# Nanobody variants against SsrA-binding protein

The target was bacterial SsrA-binding protein.

Target sequence: MVRKNNNNKATENRKARHLYNILETHEAGIALKGTEVKSLRAGKANLQDAYARVEKGELLLYNMHISPYEQGNMFNHEPKRERKLLMHKQEINRLMGQTQEKGLTLVPLKVYFKAGKAKVALAVAKGKQLHDKRRTLAEKDAKRQMERALKDQQYR

Starting nanobody (VHH), numbered sequentially: QVQLQESGGGLVQPGGSLRLSCAASGFTLSSANTYWVRQAPEKGLEWVSTIGRNENKKYYKDSVKGRFTVSRDNAKNTLYLQMNSLKPEDAAQYYCAKEVYESSSDYFYGEVKDYRGQGTQVTVSS

Here is the predicted structure of the unmutated complex.
């Protein structure tokens, strides 16, 4: 089967699939500014560290970066502005209940276009904490080794 | 119904400071993302800073980080931009703005547009 090399300019959170066990996936709409749609179609968005929370009955997406649109004179957006995700109210209420459970978080897996509208695949996820203690020690060790290497280069 | 009124602009020397104010009516500042944009002569509008519904969520354009501070006073329903260490490139008409949502319930999609006031002029002269 030949897959078309025609990307829809969607962005993916590849880090999330490494860091989390995905329990559920939901499709949500996302309210965007015109310049954000243009940058998103150009592939200039980043979901690294993005997450969602239910706040006062609204589903909000944080830390999604959409680069400013490069065509000169148009009003541009704030790259990391808070964005509203769109779902049925009943589903938002269910997500609120789920995220109150310890260890569950809402993580965007990807942003894509469907019938000309931007959509977010939103995961209910649990962190992979199986070796959290060992991973933390390994991360500290790697950081110390890197810092020592940098100091050695500086003195030389 | 919704109104935003900027004030506090003026003439300053490079390195000086100004505090811009934006009085809001017809909505509560804590219910929306609000932000500052600016427009220099013969240039497009440029985003400067945002304060979220949660006032601890503050964002800045890289060129103003460390020099500008956005804040709000919920009791006065007023947004502020403290501008320090002003540079000639900061000279512009400054506007405060809020997001306005237009959405369709049938397909769960939406468009965000911006409402802004008339602005206040900041001039930086050497």
């Amino acid at each position: 089967m030949v897959r078309k090399n025609n990307n829809n300019k969607a962005t993916e959170n590849r880090k999330a699939r490494h860091l989390y066990n995905i329990l559920e996936t939901h499709e949500a709409g996302i309210a965007l500014k015109g310049t954000e749609v243009k940058s998103l179609r150009a592939g200039k968005a980043n979901l690294q560290d993005a997450y969602a929370r239910v706040e006062k009955g609204e589903l909000l997406l944080y830390n999604m970066h959409i680069s400013p649109y490069e065509q000169g004179n148009m009003f541009n957006h704030e790259p990391k502005r808070e964005r509203k995700l769109l779902m049925h109210k009943q589903e938002i209420n269910r997500l609120m209940g789920q995220t109150q459970e310890k260890g569950l978080t809402l993580v965007p897996l990807k942003v894509y276009f469907k019938a000309g509208k931007a959509k977010v695949a939103l995961a209910v996820a649990k962190g992979k904490q199986l070796h959290d203690k060992r991973r933390t020690l390994a991360e500290k060790d790697a950081k110390r080794q890197m810092e020592r290497a940098l100091k050695d280069q500086q003195y030389r | 119904q919704v109104q935003l009124q900027e004030s506090g602009g003026g003439l300053v020397q490079p390195g000086g400071s100004l505090r811009l104010s934006c009085a809001a009516s017809g909505f509560t500042l804590s219910s929306a993302n609000t932000y500052w944009v600016r427009q220099a002569p013969e240039k497009g509008l440029e985003w400067v800073s945002t304060i979220g519904r949660n006032e601890n969520k503050k964002y800045y354009k890289d060129s103003v980080k460390g020099r500008f501070t956005v804040s709000r006073d919920n009791a006065k329903n007023t947004l502020y931009l403290q501008m320090n260490s002003l540079k000639p490139e900061d000279a512009a008409q400054y506007y405060c703005a809020k997001e306005v949502y237009e959405s369709s319930s049938d397909y769960f999609y939406g468009e965000v547009k911006d409402y802004r006031g008339q602005g206040t002029q900041v001039t930086v002269s050497s």

All structures and binding effects here were computed, and confirming them would take experiments.

## CDR loops along the target's strands and loops

In step 1, N33D/Y101F was predicted to impair binding severely. In the starting design, the initial parent, binder Asn33 lay against target Glu82 and hydrogen-bonded to its backbone, while binder Tyr101 rested on target Ala31 and Lys84. The variant could not be placed reliably. Charge repulsion from Glu82 or loss of the tyrosine hydroxyl may have contributed, but the pair did not separate these effects.

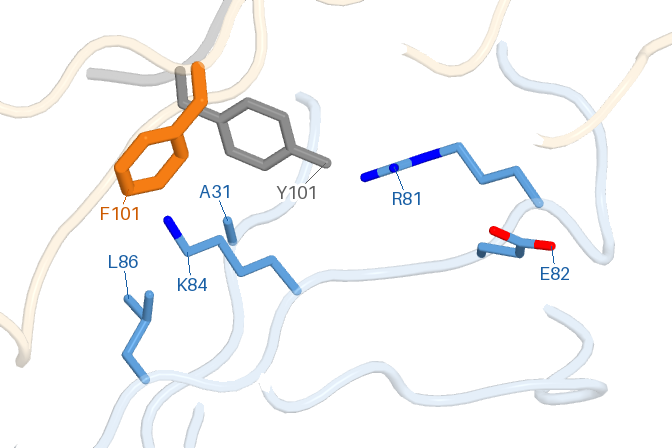
Y101F near target Ala31 and Lys84, with the old side chain gray, the new one orange and target residues blue. These views use one predicted model apiece and draw its polar contacts as dashes; some don't hold up in repeat predictions, and the text doesn't count them.

Step 2, F108Y, decreased predicted affinity. Phe108 in CDR3 had contacted target Leu86, Met87 and His88, with a backbone hydrogen bond to Lys119. No dependable pose emerged for the variant, so a poor fit of the added hydroxyl in this partly nonpolar patch remained an inference.

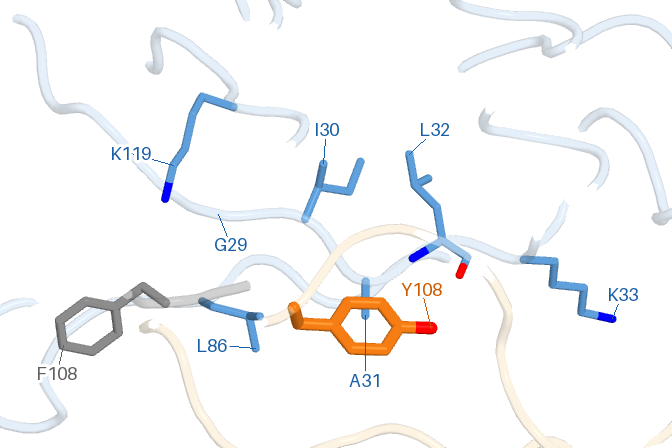
F108Y overlaid on the parent's pose, near target Leu86 and Lys119.

With G52L in step 3, predicted affinity decreased sharply. Gly52 in CDR2 had only grazed target Glu82. The variant's placement was uncertain, but a site occupied by glycine may have lacked room for leucine.

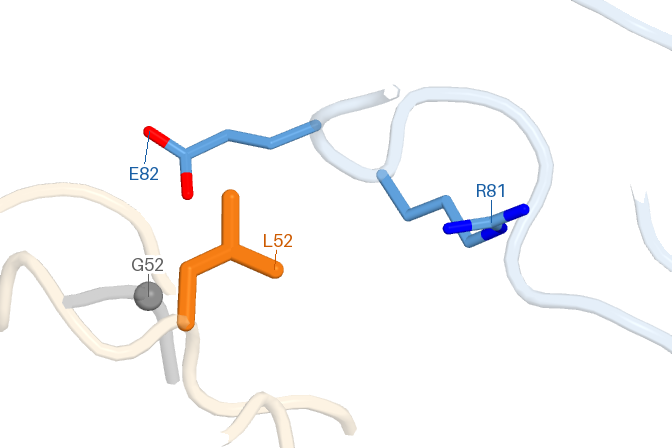
G52L beside target Arg81 and Glu82.

V112I, in step 4, was predicted to diminish binding. Val112 in CDR3 had nestled against target Ala31, Leu32 and Lys33, sharing a main-chain hydrogen bond with Leu32. One extra methylene could have strained that close pairing, although the modelled complex was too uncertain to show it.

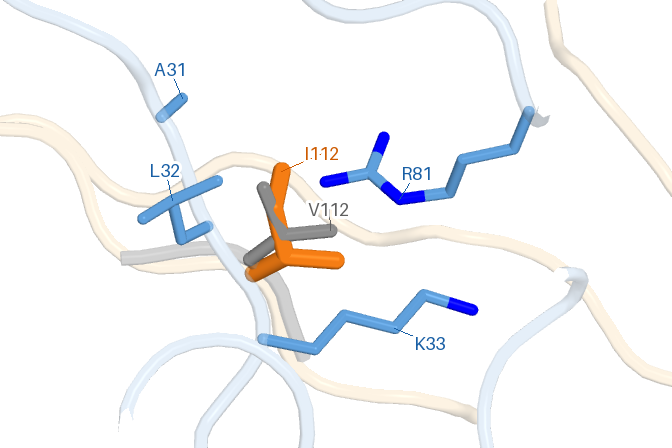
V112I with target Ala31, Leu32 and Lys33.

Step 5 introduced Y101W/D114I and was predicted to impair binding greatly, leaving the starting design as the parent. Binder Asp114 had formed a salt bridge with target Lys33 and touched Phe75. Isoleucine could not supply that charge, and tryptophan at binder position 101 may have crowded target Ala31 and Lys84. The variant had no reliable pose, and neither mutation could be singled out.

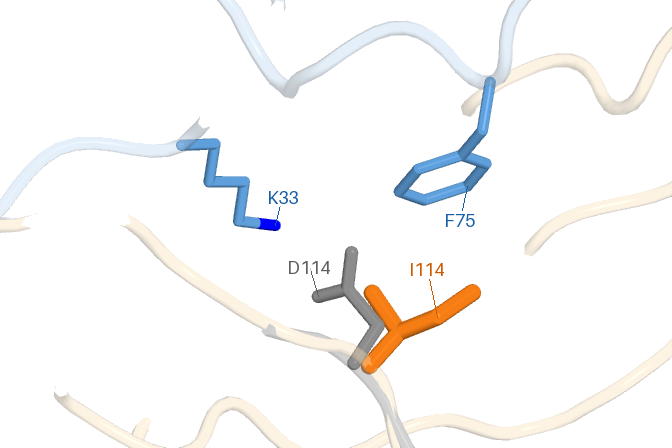
D114I overlaid on the parent's pose, with target Lys33 and Phe75.

## The base of CDR2 and the target's Glu78 loop

In step 6, T50Y increased predicted affinity and was carried forward. Binder Thr50 had touched and hydrogen-bonded to target Glu78. Tyrosine gave up the bond but lay against both Glu78 and Arg81, suggesting that a broad ring suited these long side chains. Elsewhere, binder Arg53 gained a backbone hydrogen bond to target Glu82, and binder Tyr59 bonded to the backbone of target Lys80. Binder Trp47 exchanged target Pro79 for Phe75, with which binder Asp114 lost contact.

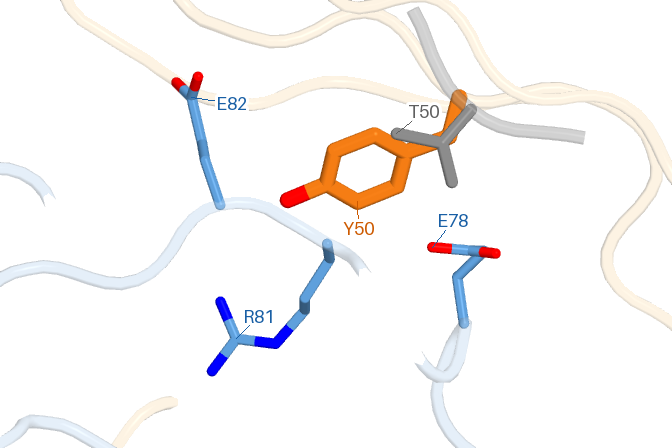
T50Y with target Glu78, Arg81 and Glu82.

Y50K, in step 7, was predicted to diminish binding strongly, so Tyr50 stayed. The variant could not be positioned with confidence. Although lysine might have complemented target Glu78, it removed the ring and may have been repelled by target Arg81.

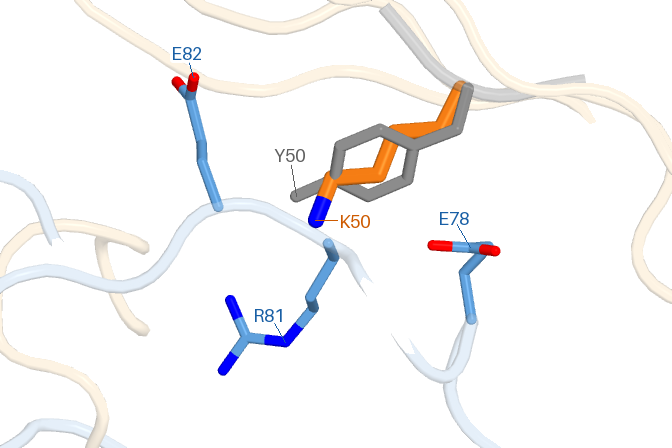
Y50K overlaid on the parent's pose, near target Glu78 and Arg81.

## The surfaces around target Leu32 and Glu82

Step 8, E111I, left predicted affinity essentially unchanged and was not kept. Both glutamate and isoleucine at this CDR3 position merely brushed target Leu32.

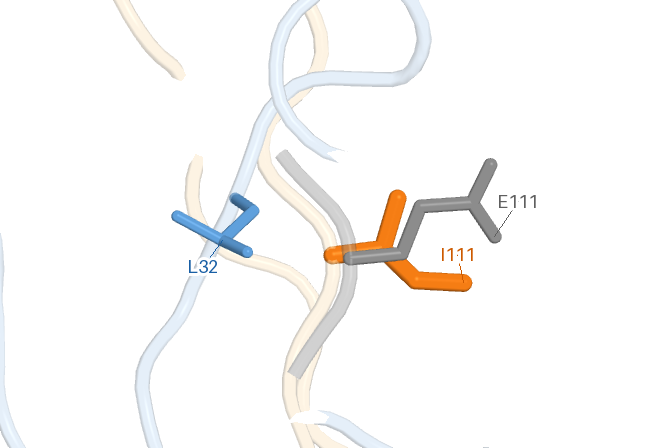
E111I beside target Leu32.

E111F likewise made little difference to predicted binding in step 9, and the parent was retained. The ring skimmed target Ala31 through Gly34, while binder Arg53 lost its backbone bond to target Glu82. Similar results with acidic, aliphatic and aromatic residues suggested that this side chain contributed little.

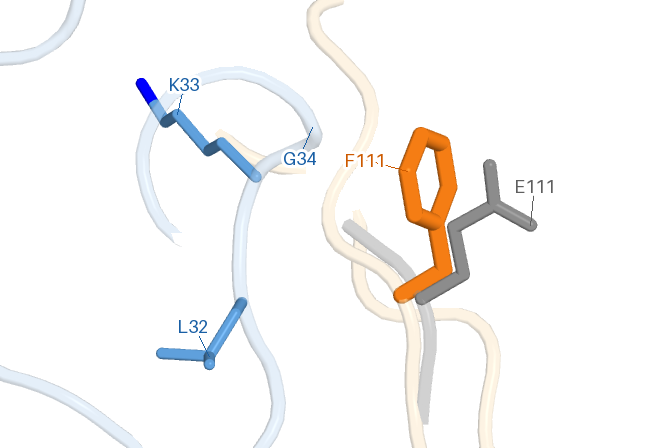
E111F with target Leu32, Lys33 and Gly34.

In step 10, Y50T/K57I greatly decreased predicted affinity and was discarded. It removed the ring that had rested on target Glu78 and Arg81, together with binder Lys57, which had hydrogen-bonded to target Tyr51 and leaned on Tyr62. No trustworthy pose was obtained. Reversing step 6 probably explained some of the loss, but the share due to K57I was not isolated.

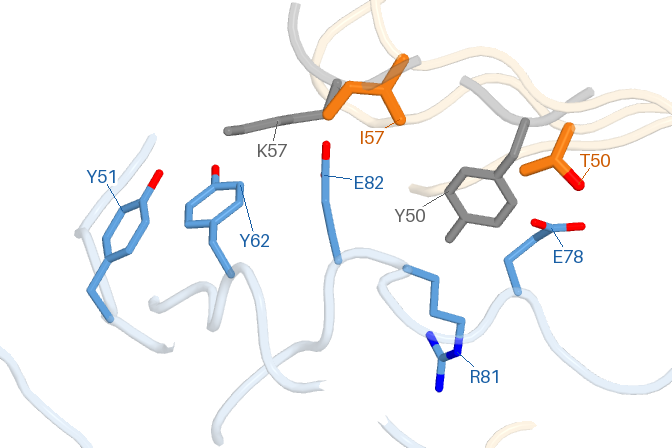
Y50T/K57I with target Tyr51, Tyr62, Glu78 and Arg81.

N54T, in step 11, was predicted to be roughly neutral and was not adopted. The hydrogen bond from this CDR2 position switched from target Glu55 to Glu82. That glutamate also gained contact with binder Lys57, but lost its packing against binder Asn33 and its backbone bond from binder Arg53. These exchanges may have cancelled out.

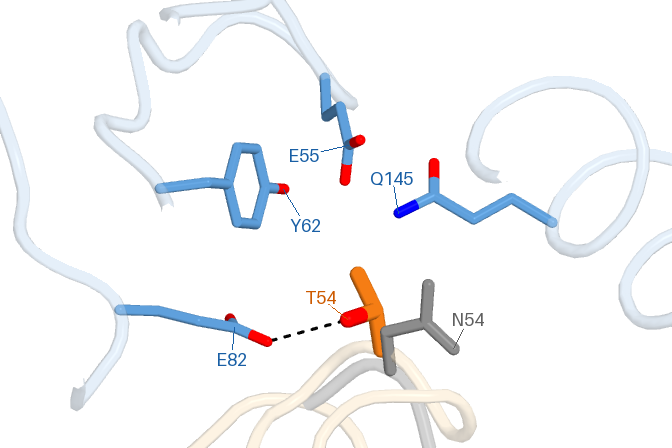
N54T near target Glu55 and Glu82, with the parent overlaid on the variant's pose.

Step 12, N33D alone, was predicted to impair binding, and Asn33 was retained. This CDR1 asparagine had rested against target Glu82, whereas aspartate brought a like charge close to it. The backbone bond from binder Arg53 to that residue also disappeared. Repulsion was the likely cause, consistent with step 1.

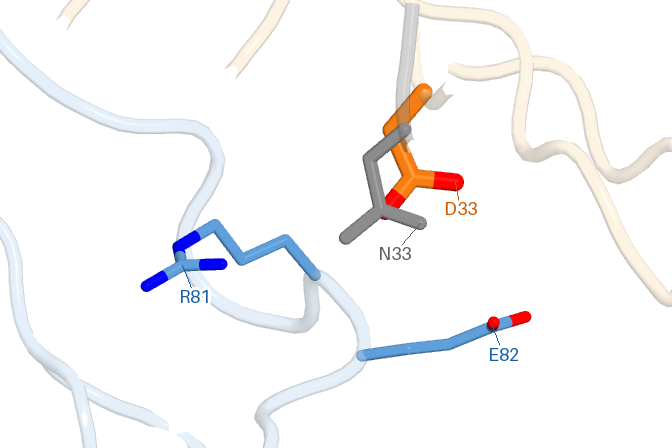
N33D beside target Arg81 and Glu82.

## CDR3 near target Leu86 and the CDR2 tip

G110A was predicted to boost binding in step 13 and entered the parent. Binder Gly110 had shared a main-chain hydrogen bond with target Leu32, whereas alanine made only glancing contacts with target Ile30, Ala31, Leu32 and Leu86. Binder Asn33 also stopped packing against target Glu82. The contacts did not readily explain the gain, though the methyl group may have stiffened CDR3.

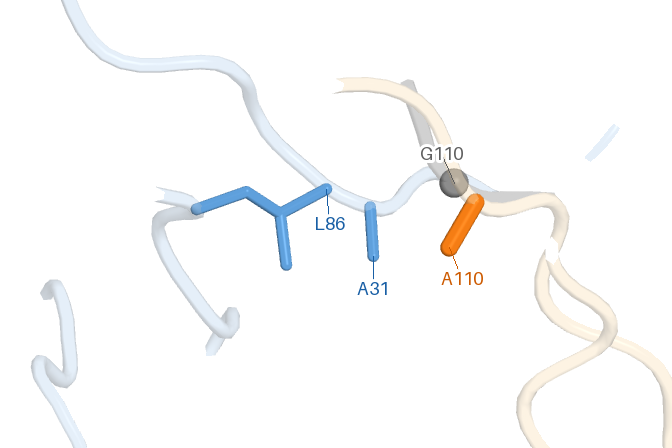
G110A with target Ala31 and Leu86.

With S103Y in step 14, predicted affinity increased, and the mutation was kept. Binder Ser103 had no consistent partner, but tyrosine hydrogen-bonded to target Lys84 and lay against Leu86. Its reach and polar-tipped ring probably suited this mixed surface. Elsewhere, binder Asn54 met target Leu60, and binder Tyr107 left target His88. Binder Glu55 reached target Tyr62 but also approached the like-charged target Glu55.

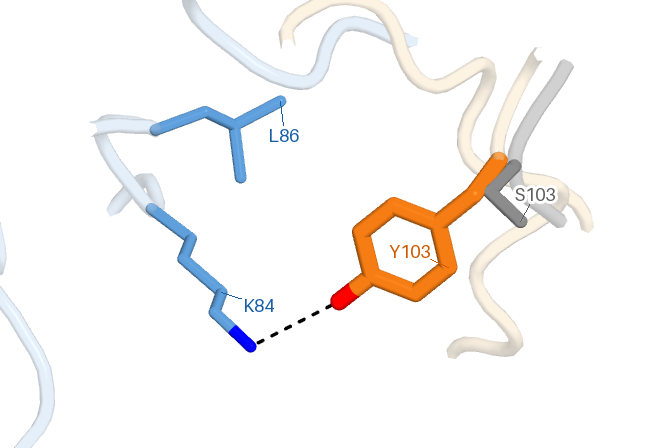
S103Y with target Lys84 and Leu86.

Step 15, N54Q/F108L, was predicted to improve binding and became the parent. Binder Asn54 had rested on target Glu55 and Leu60, and the longer glutamine hydrogen-bonded to that glutamate. Binder Leu108 preserved the contacts with target Met87 and His88 but not the backbone bond to Lys119. Binder Arg53 settled against target Glu58, while binder Glu55 withdrew from target Glu55 and Tyr62. The new bond and reduced repulsion may have helped, but neither mutation could be credited alone.

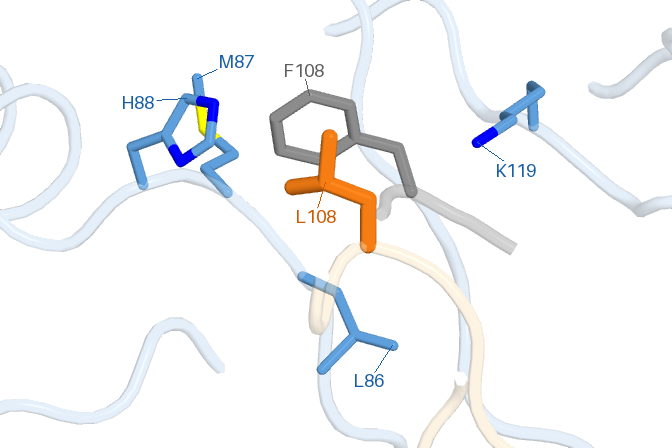
F108L with target Leu86, Met87, His88 and Lys119.

In step 16, N56Q/K57N had no clear effect on predicted affinity and was not carried forward. Binder Asn56 had touched target Gln145, whereas glutamine found no steady partner. Binder Lys57 had contacted target Tyr62 and Glu82 and formed a salt bridge with Asp141; asparagine instead hydrogen-bonded to Glu82. Binder Arg53 lost its packing against target Glu58, while binder Gln54 gained contact with target Tyr62 and a backbone bond to Glu82, perhaps offsetting the losses.

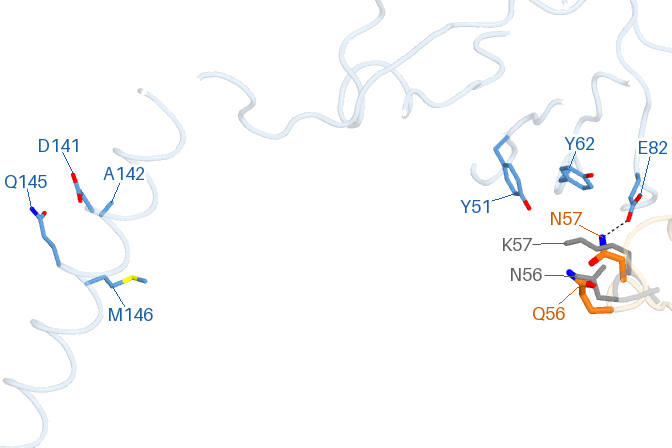
N56Q/K57N with target Tyr62, Glu82, Asp141 and Gln145.

## The whole interface

The best design carried T50Y/N54Q/S103Y/F108L/G110A. Its interface was modelled with confidence, and its predicted affinity was far above that of the starting nanobody.

Final sequence: QVQLQESGGGLVQPGGSLRLSCAASGFTLSSANTYWVRQAPEKGLEWVSYIGRQENKKYYKDSVKGRFTVSRDNAKNTLYLQMNSLKPEDAAQYYCAKEVYEYSSDYLYAEVKDYRGQGTQVTVSS

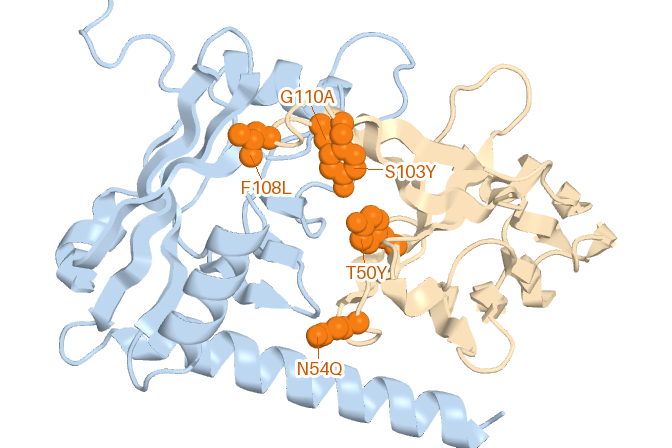
The final complex, with the target pale blue, the binder pale orange and side chains that differ from the start as orange spheres.

The predictions favored a binder that covered target Phe75 with aromatic and aliphatic residues (Tyr35, Val37, Leu45 and Trp47) and matched the target's charges. Binder Glu99 paired with target Lys33 and Arg81, binder Asp114 with target Lys33, and binder Arg53 with target Glu58. Tyrosines at binder positions 50, 101 and 103 suited the long side chains of target Glu78, Arg81 and Lys84. Also favored in the binder were a neutral amide at 33, glycine at 52, alanine at 110, valine at 112, and Gln54 together with a nonpolar Leu108. Position 111 tolerated quite different side chains.

The predictions argued against an acid at binder position 33, lysine at 50, added bulk at 52 or 112, and tyrosine at 108. Replacing Tyr101 or Asp114, or placing isoleucine at 57, was disfavored only in double mutants, so those cautions were less certain.